The starting design was a 63-residue helical minibinder, modelled lying across helices and a neighbouring loop of its target, a ferritin-like diiron domain-containing protein from an Elusimicrobiota bacterium. Every structure and binding outcome here came from computation, not measurement.

Target sequence: MEKLLELLNLAFEMEYVDVFLYLKEAGMFKKKIVAGEKLAKIFEEFSQMELIHADRLAMKIIELGGKAHWTFRTLEPSSSLREVLKKHLESETKAYHLYSEIIKITEELDFNLILKGIREDEKEHIEKVTDILKKLK

Starting binder sequence: MTKIEKLINKNYEEFKEQNKEFFSEGGADDKLMQLAFRYFSIRSYNRKGELTDEEAEELLKEQ

The predicted pose of the binder on its target:
Amino acid sequence: MEKLLELLNLAFEMEYVDVFLYLKEAGMFKKKIVAGEKLAKIFEEFSQMELIHADRLAMKIIELGGKAHWTFRTLEPSSSLREVLKKHLESETKAYHLYSEIIKITEELDFNLILKGIREDEKEHIEKVTDILKKLK
Amino acid sequence: MTKIEKLINKNYEEFKEQNKEFFSEGGADDKLMQLAFRYFSIRSYNRKGELTDEEAEELLKEQ
């Protein structure tokens, strides 16, 4: 239980931080690059997905008797688009593996399926970020 | 406007100030940022028991 709550809180933090990072970056690159409006829409969609994930995790943390505490923090400074995408690829990959760890220790079937769905969403984000990185010149 | 709603608004203005470089040149969309910040704040107060489910739902409808 304590380990499960620890990992769920780590995932919750990763998700809610990304909500705001993707919105910041969508705004930053929207008018600064070729096809920036299309990129911004993709980042806004990622942000909405992370918000859904974060809320679902928080609900489960509370159900298990934990605290889903979020604290607002100063967002990290932005870099070039390439560097931003590489950082997101690293964080999305870390999140994918974190969900795999949580899945291994989650015994409740319904929540296990929810986690597998969230992990699949992270995999799709990884694939999209990778595709964008390959197309940068 | 309720006490908690006023606090959420104050906290959002502090968030903007701490991250002002992201808002200053038309970068971050203030509306989208505010909606996300407000959503998380309302849900957080609701989960802590400082807002009832009914109060939280009402505040969320105003978005």

The binder's third helix supplied most of the interface. Its M33, F37 and F40 gathered around target F20, in a hydrophobic patch that included L23, W70 and F72, while its Y39, R43 and R47 made polar contacts with target D55. From earlier in the binder chain, F15 met target F20 and F72, N19 hydrogen-bonded to the backbone of target L75, and F22 rested against target K24 and L75. This design was the first running best, and each step edited whichever design then held that place.

Step 1 changed G to D at position 27, M to Y at 33, F to L at 37 and S to R at 44, and the binder was predicted to hold the target far less firmly. Binder M33 and F37 had both leaned on target F20, while the other edited residues only grazed the surface. The variant could not be placed reliably, and no single edit could be blamed from this step alone. All four were dropped.

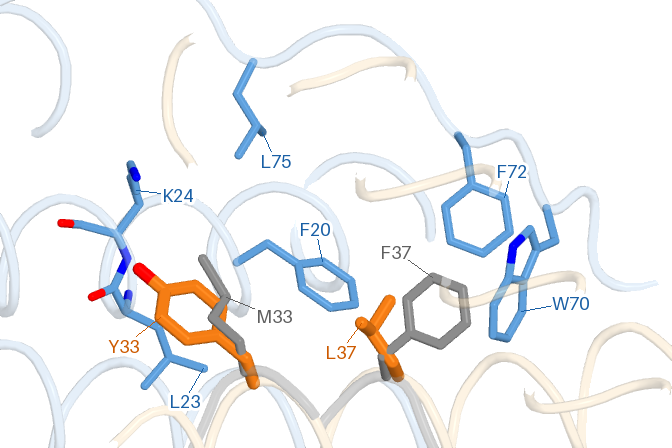
M to Y at 33 and F to L at 37, with old side chains gray, new ones orange and target residues blue, including F20, L23, W70 and F72. The close-ups each come from a single predicted structure, whose polar contacts are dashed; the text goes by what most predictions agree on, which may be fewer bonds.

In step 2, the variant with F to W at position 15 was predicted to bind about the same. The larger ring kept target F20 and F72, reached L75 and hydrogen-bonded to the backbone of R73. Losses elsewhere, including the salt bridge from binder R47 to target D55, may have offset those gains. The running best kept F15.

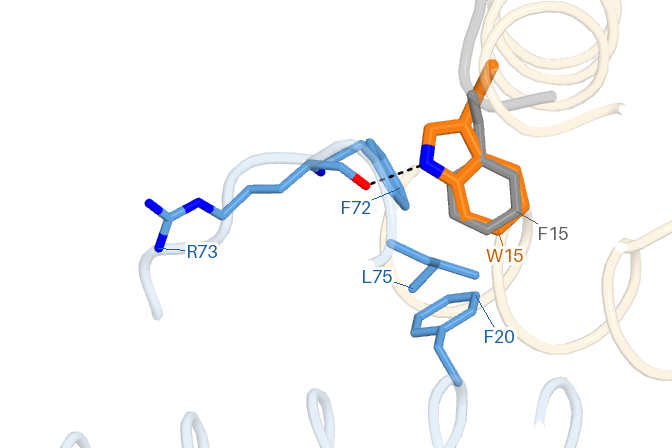
F to W at 15, with target F20, F72, R73 and L75.

With F to K at position 22 in step 3, engagement with the target was expected to be severely impaired. The ring had lain against target K24 and L75, and no dependable pose emerged without it. Lysine probably covered the leucine poorly while bringing a like charge toward K24. The edit was discarded.

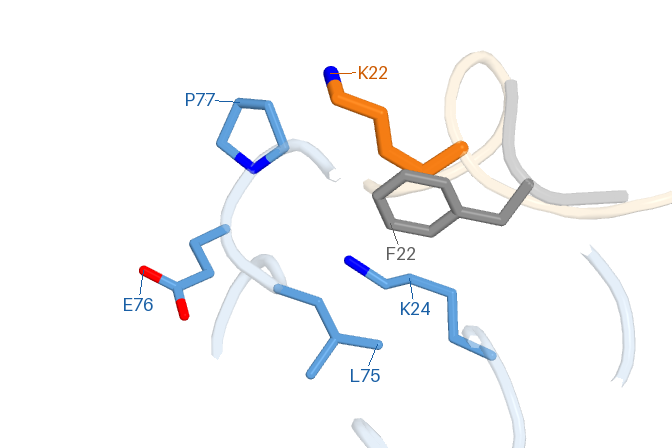
F to K at 22, overlaid on the earlier pose, with target K24, L75, E76 and P77.

Step 4 made F to L at position 37 alone, and the modelled binder held the target far less firmly. Binder F37 had nestled among target F20, W70 and F72. The new pose was uncertain, but leucine plausibly lacked the reach and flat face suited to that aromatic cluster. This edit, again dropped, could by itself have accounted for step 1.

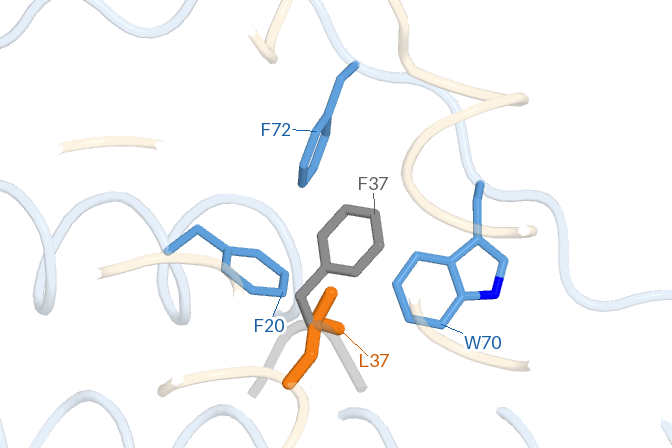
F to L at 37, with target F20, W70 and F72.

For step 5, R to I at position 43, the computed interface bound much worse. The arginine had formed a salt bridge with target D55, which a short, nonpolar isoleucine cannot do. That loss was the likely cause, although the variant gave no trustworthy structure. The binder kept R43.

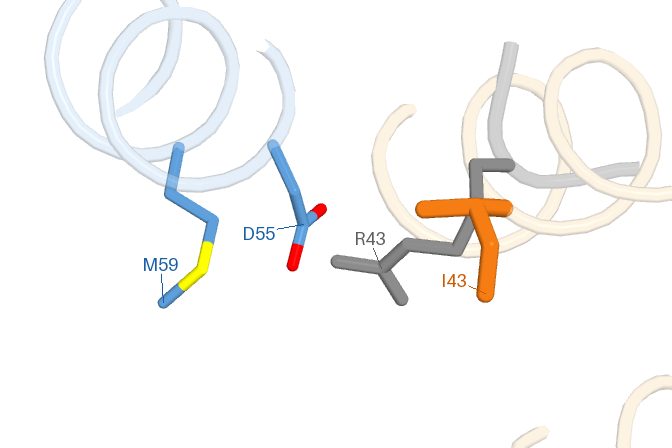
R to I at 43, with target D55 and M59.

When the binder took on F to Y at position 40 in step 6, its predicted engagement was impaired. The phenylalanine had filled a pocket lined by target Y16, V19, F20, L51, A54 and W70. Tyrosine's placement was unresolved, but its hydroxyl may have crowded the pocket or been buried without a partner. The edit was not kept.

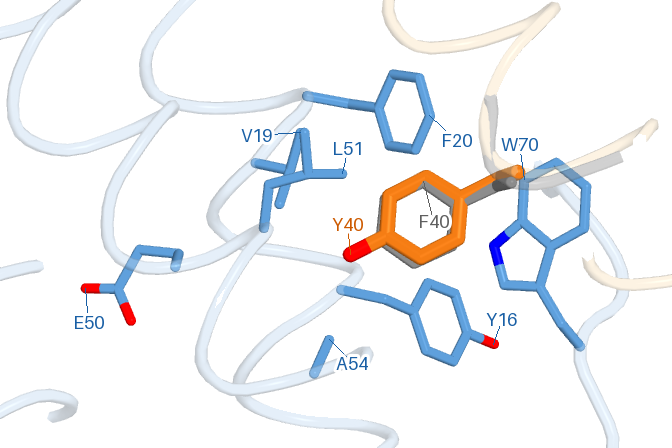
F to Y at 40, with target Y16, V19, F20, L51, A54 and W70.

With G to V at position 27 in step 7, the binder was predicted to hold the target less firmly. This loop glycine had only brushed the target's own G27 and M28, and the variant had no clear pose, so contacts explained little. Perhaps the loop needed a backbone shape that branched valine resists. Glycine stayed.

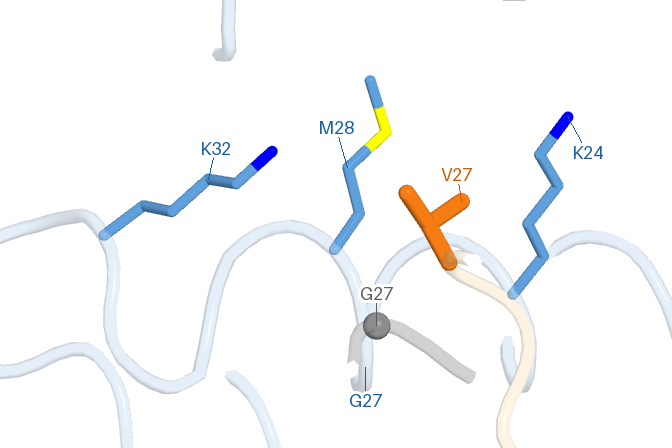
G to V at binder position 27, with target K24, G27, M28 and K32.

Step 8 combined Q to R at position 18, E to S at 25, A to L at 28 and K to R at 48, and the interface was predicted to bind much worse. Binder Q18 had rested on target F72, whereas the others made only glancing contact. Without a reliable model of the variant, the cause remained open, and the set was abandoned.

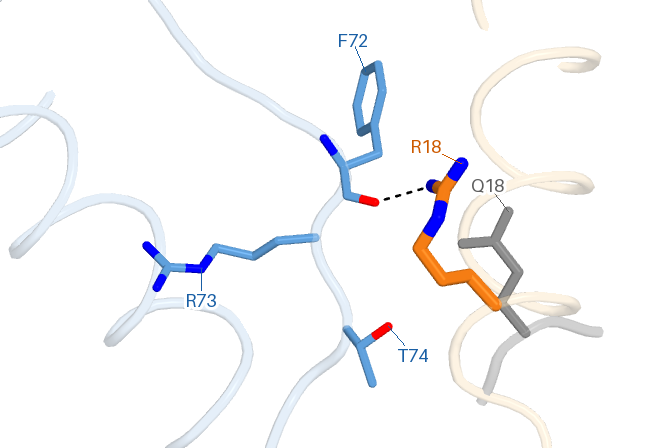
Q to R at 18, with target F72, R73 and T74.

Step 9 introduced F to E at position 40, and predicted engagement was greatly impaired. No credible pose emerged, but the edit put a charge in place of the ring that had sat among target V19, F20 and L51. Stripping water from a carboxylate in such a greasy pocket would probably be costly. The running best was unchanged.

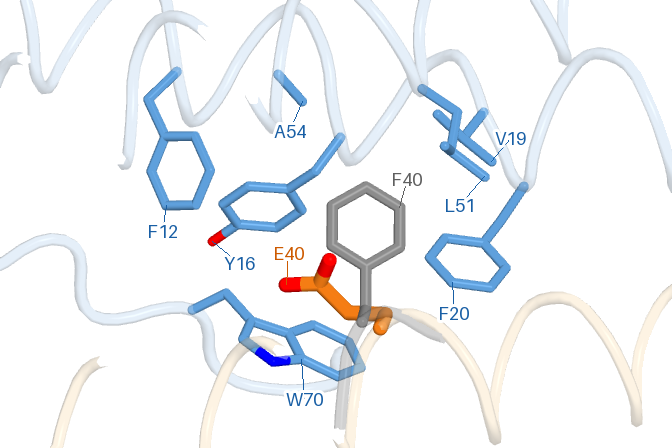
F to E at 40, overlaid on the earlier pose, with target Y16, V19, F20, L51 and W70.

Step 10 brought G to Q at position 26, A to G at 36, F to Q at 37 and K to R at 48, and the binder's computed hold was far weaker. Of these residues, only F37 had made substantial contact, and the variant's position was uncertain. Losing that ring fitted step 4, though glycine could also have loosened the helix. None of the edits was retained.

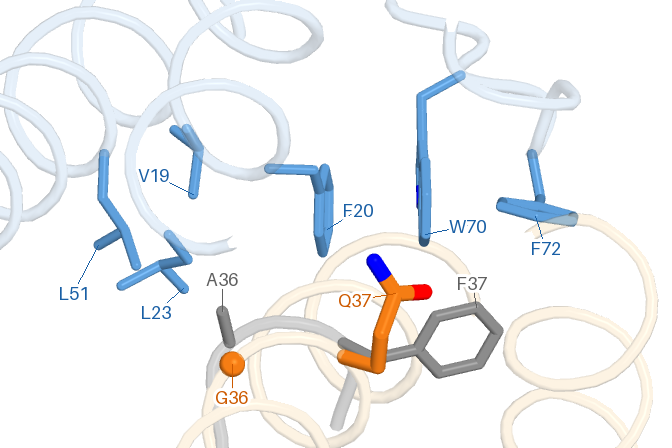
F to Q at 37 and A to G at 36, overlaid on the earlier pose, with target F20, L23, W70 and F72.

In step 11, the variant with F to N at position 40 was predicted to bind much worse. It too lacked a convincing pose. Asparagine is neutral, so charge was evidently not the only thing disfavored in the pocket by target F20 and W70. Together, the tyrosine, glutamate and asparagine results suggested a dislike of polar groups there. The edit was dropped.

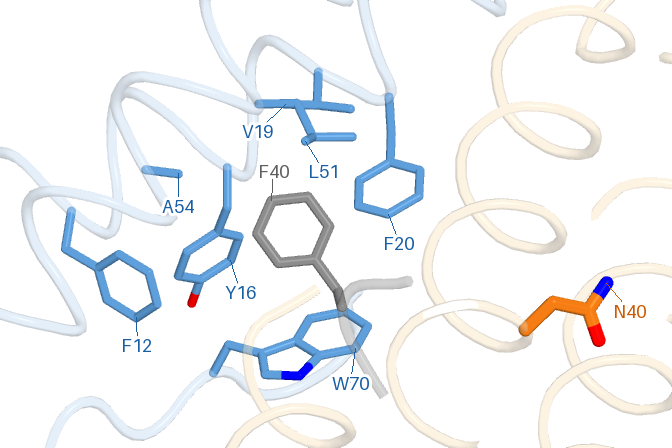
F to N at 40, overlaid on the earlier pose, with target Y16, F20, L51 and W70.

With F to L at position 15 in step 12, engagement was expected to be impaired. The ring had touched target F20 and F72, and the leucine variant could not be positioned with confidence. Since tryptophan had been tolerated, a broad aromatic face seemed to matter beyond simple hydrophobicity. The binder kept F15.

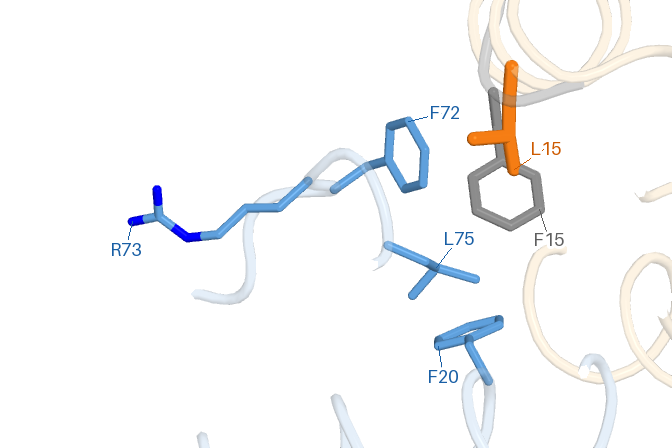
F to L at 15, overlaid on the earlier pose, with target F20, F72, R73 and L75.

Step 13 changed L to K at position 32, F to L at 40, R to Y at 47 and E to K at 62, and the binder was predicted to hold the target more firmly. Binder L32 had touched target L23 and E44, and its replacement answered the charge of E44 with a salt bridge. Binder L40 contacted less of the pocket than phenylalanine had, but kept a nonpolar surface against target F20, L51 and W70.

Binder Y47 gave up the arginine's salt bridge to target D55 while staying against A58 and I62, and binder position 62 had no lasting contact before or after. The new charge pair was a plausible contributor, but no edit was tested alone. All four passed into the new running best.

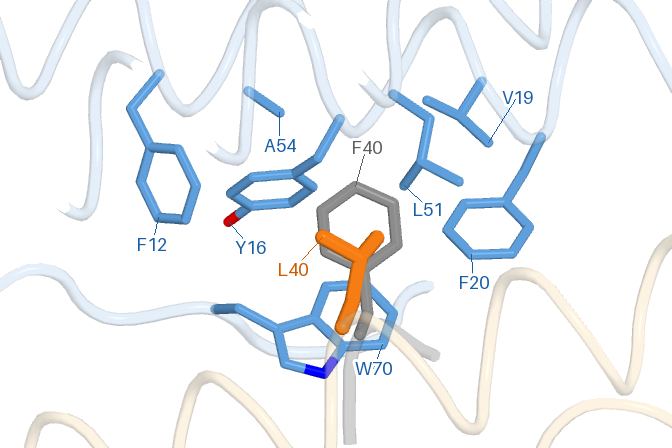
F to L at 40, with target Y16, F20, L51, A54 and W70.

For step 14, F to Y at position 15, the modelled interface bound worse. Tyrosine met target F20 and F72 just as phenylalanine had, so its own contacts did not explain the decline. Elsewhere, binder N11 lost target F72 and binder F37 lost target W70, hinting that the hydroxyl shifted the fit. The edit was set aside.

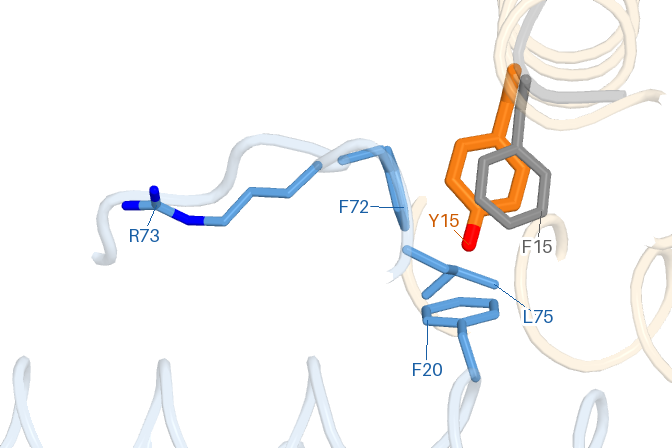
F to Y at 15, with target F20, F72, R73 and L75.

When the binder took on G to E at position 26 in step 15, its predicted engagement was greatly enhanced. The glycine had made no consistent contact, and the glutamate only skimmed target K24, M28 and K32. Nearby, however, binder E21 gained target P77, and binder F22 gained target F20 and L21. Binder N11 and F37 lost target F72, and binder K32 lost its packing against target E44 but kept the salt bridge.

The benefit may therefore have been indirect, with glutamate steadying the loop in a better position, or may have come from longer-range attraction to the target's lysines. This variant became the running best.

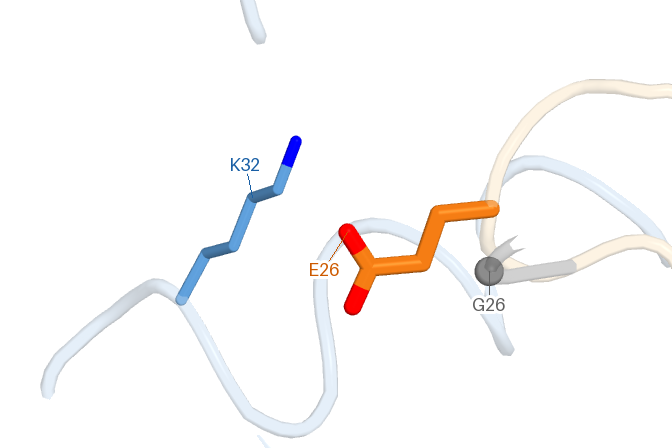
G to E at 26, with the old binder overlaid on the new pose, beside target K32.

With E to Q at position 25 in step 16, the binder was predicted to hold the target about as firmly. In the running best, E25 formed a salt bridge with target K24, touched M28 and P77, and hydrogen-bonded to the backbone of S78. Glutamine lost M28 and traded the salt bridge for a hydrogen bond but kept the rest, suggesting that the charge was dispensable. The running best retained E25.

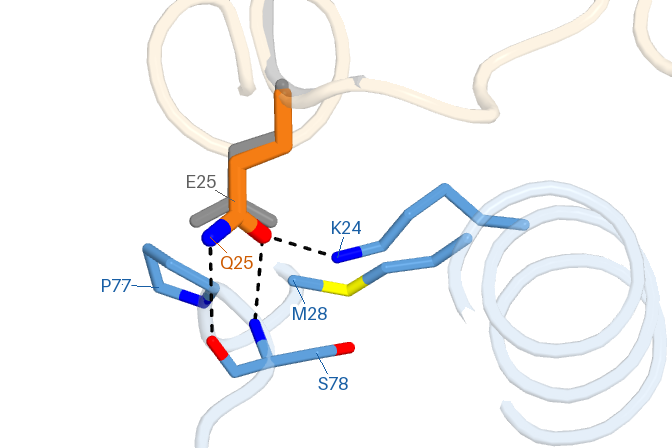
E to Q at 25, with target K24, M28, P77 and S78.

Step 17 made E to G at position 26, K to L at 32, L to F at 40 and Y to R at 47, and the interface was predicted to bind much worse. This restored the starting sequence apart from K62. The salt bridge to target E44 vanished, binder D29 sat close to that like charge, and the gains of binder E21 and F22 were undone. The wider contacts of binder F40 evidently did not compensate, and the edits were rejected.

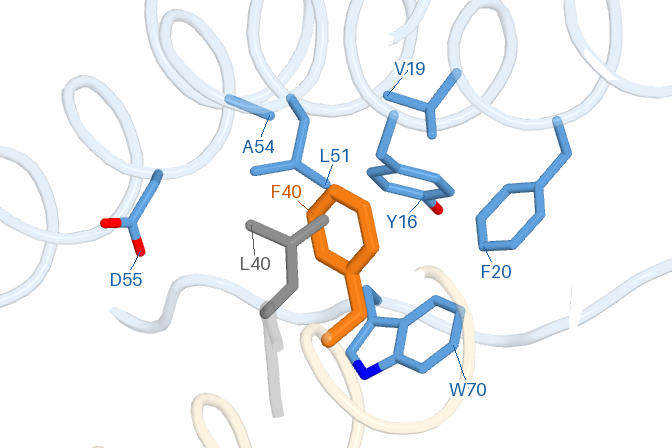
L to F at 40, with target Y16, V19, F20, L51, A54 and W70.

The best design overall came from step 15, with a confidently modelled interface and far better predicted binding than the start. It carried G to E at position 26, L to K at 32, F to L at 40, R to Y at 47 and E to K at 62.

Final binder sequence: MTKIEKLINKNYEEFKEQNKEFFSEEGADDKKMQLAFRYLSIRSYNYKGELTDEEAEELLKKQ

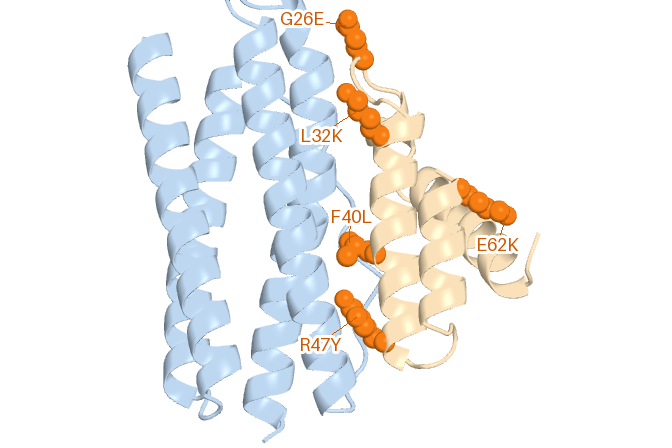
The whole final complex, with the target pale blue, the binder pale orange and side chains that differ from the start as orange spheres.

The predictions favored a binder that surrounded target F20 with nonpolar side chains: phenylalanine at positions 22 and 37, and phenylalanine or tryptophan at 15, alongside M33, which was never edited alone. Binder position 40 suited leucine or phenylalanine. Around that core, they favored arginine at 43 for target D55, glutamate at 26 near the target's lysines, glutamate or glutamine at 25, and glycine at 27. Lysine at 32, facing target E44, and tyrosine at 47, which ended up hydrogen-bonded to target D55, were supported only as part of a group. On the binder, the predictions argued against polar or charged groups at 40, leucine at 15 or 37, tyrosine at 15, lysine at 22, valine at 27 and a nonpolar replacement for the arginine at 43.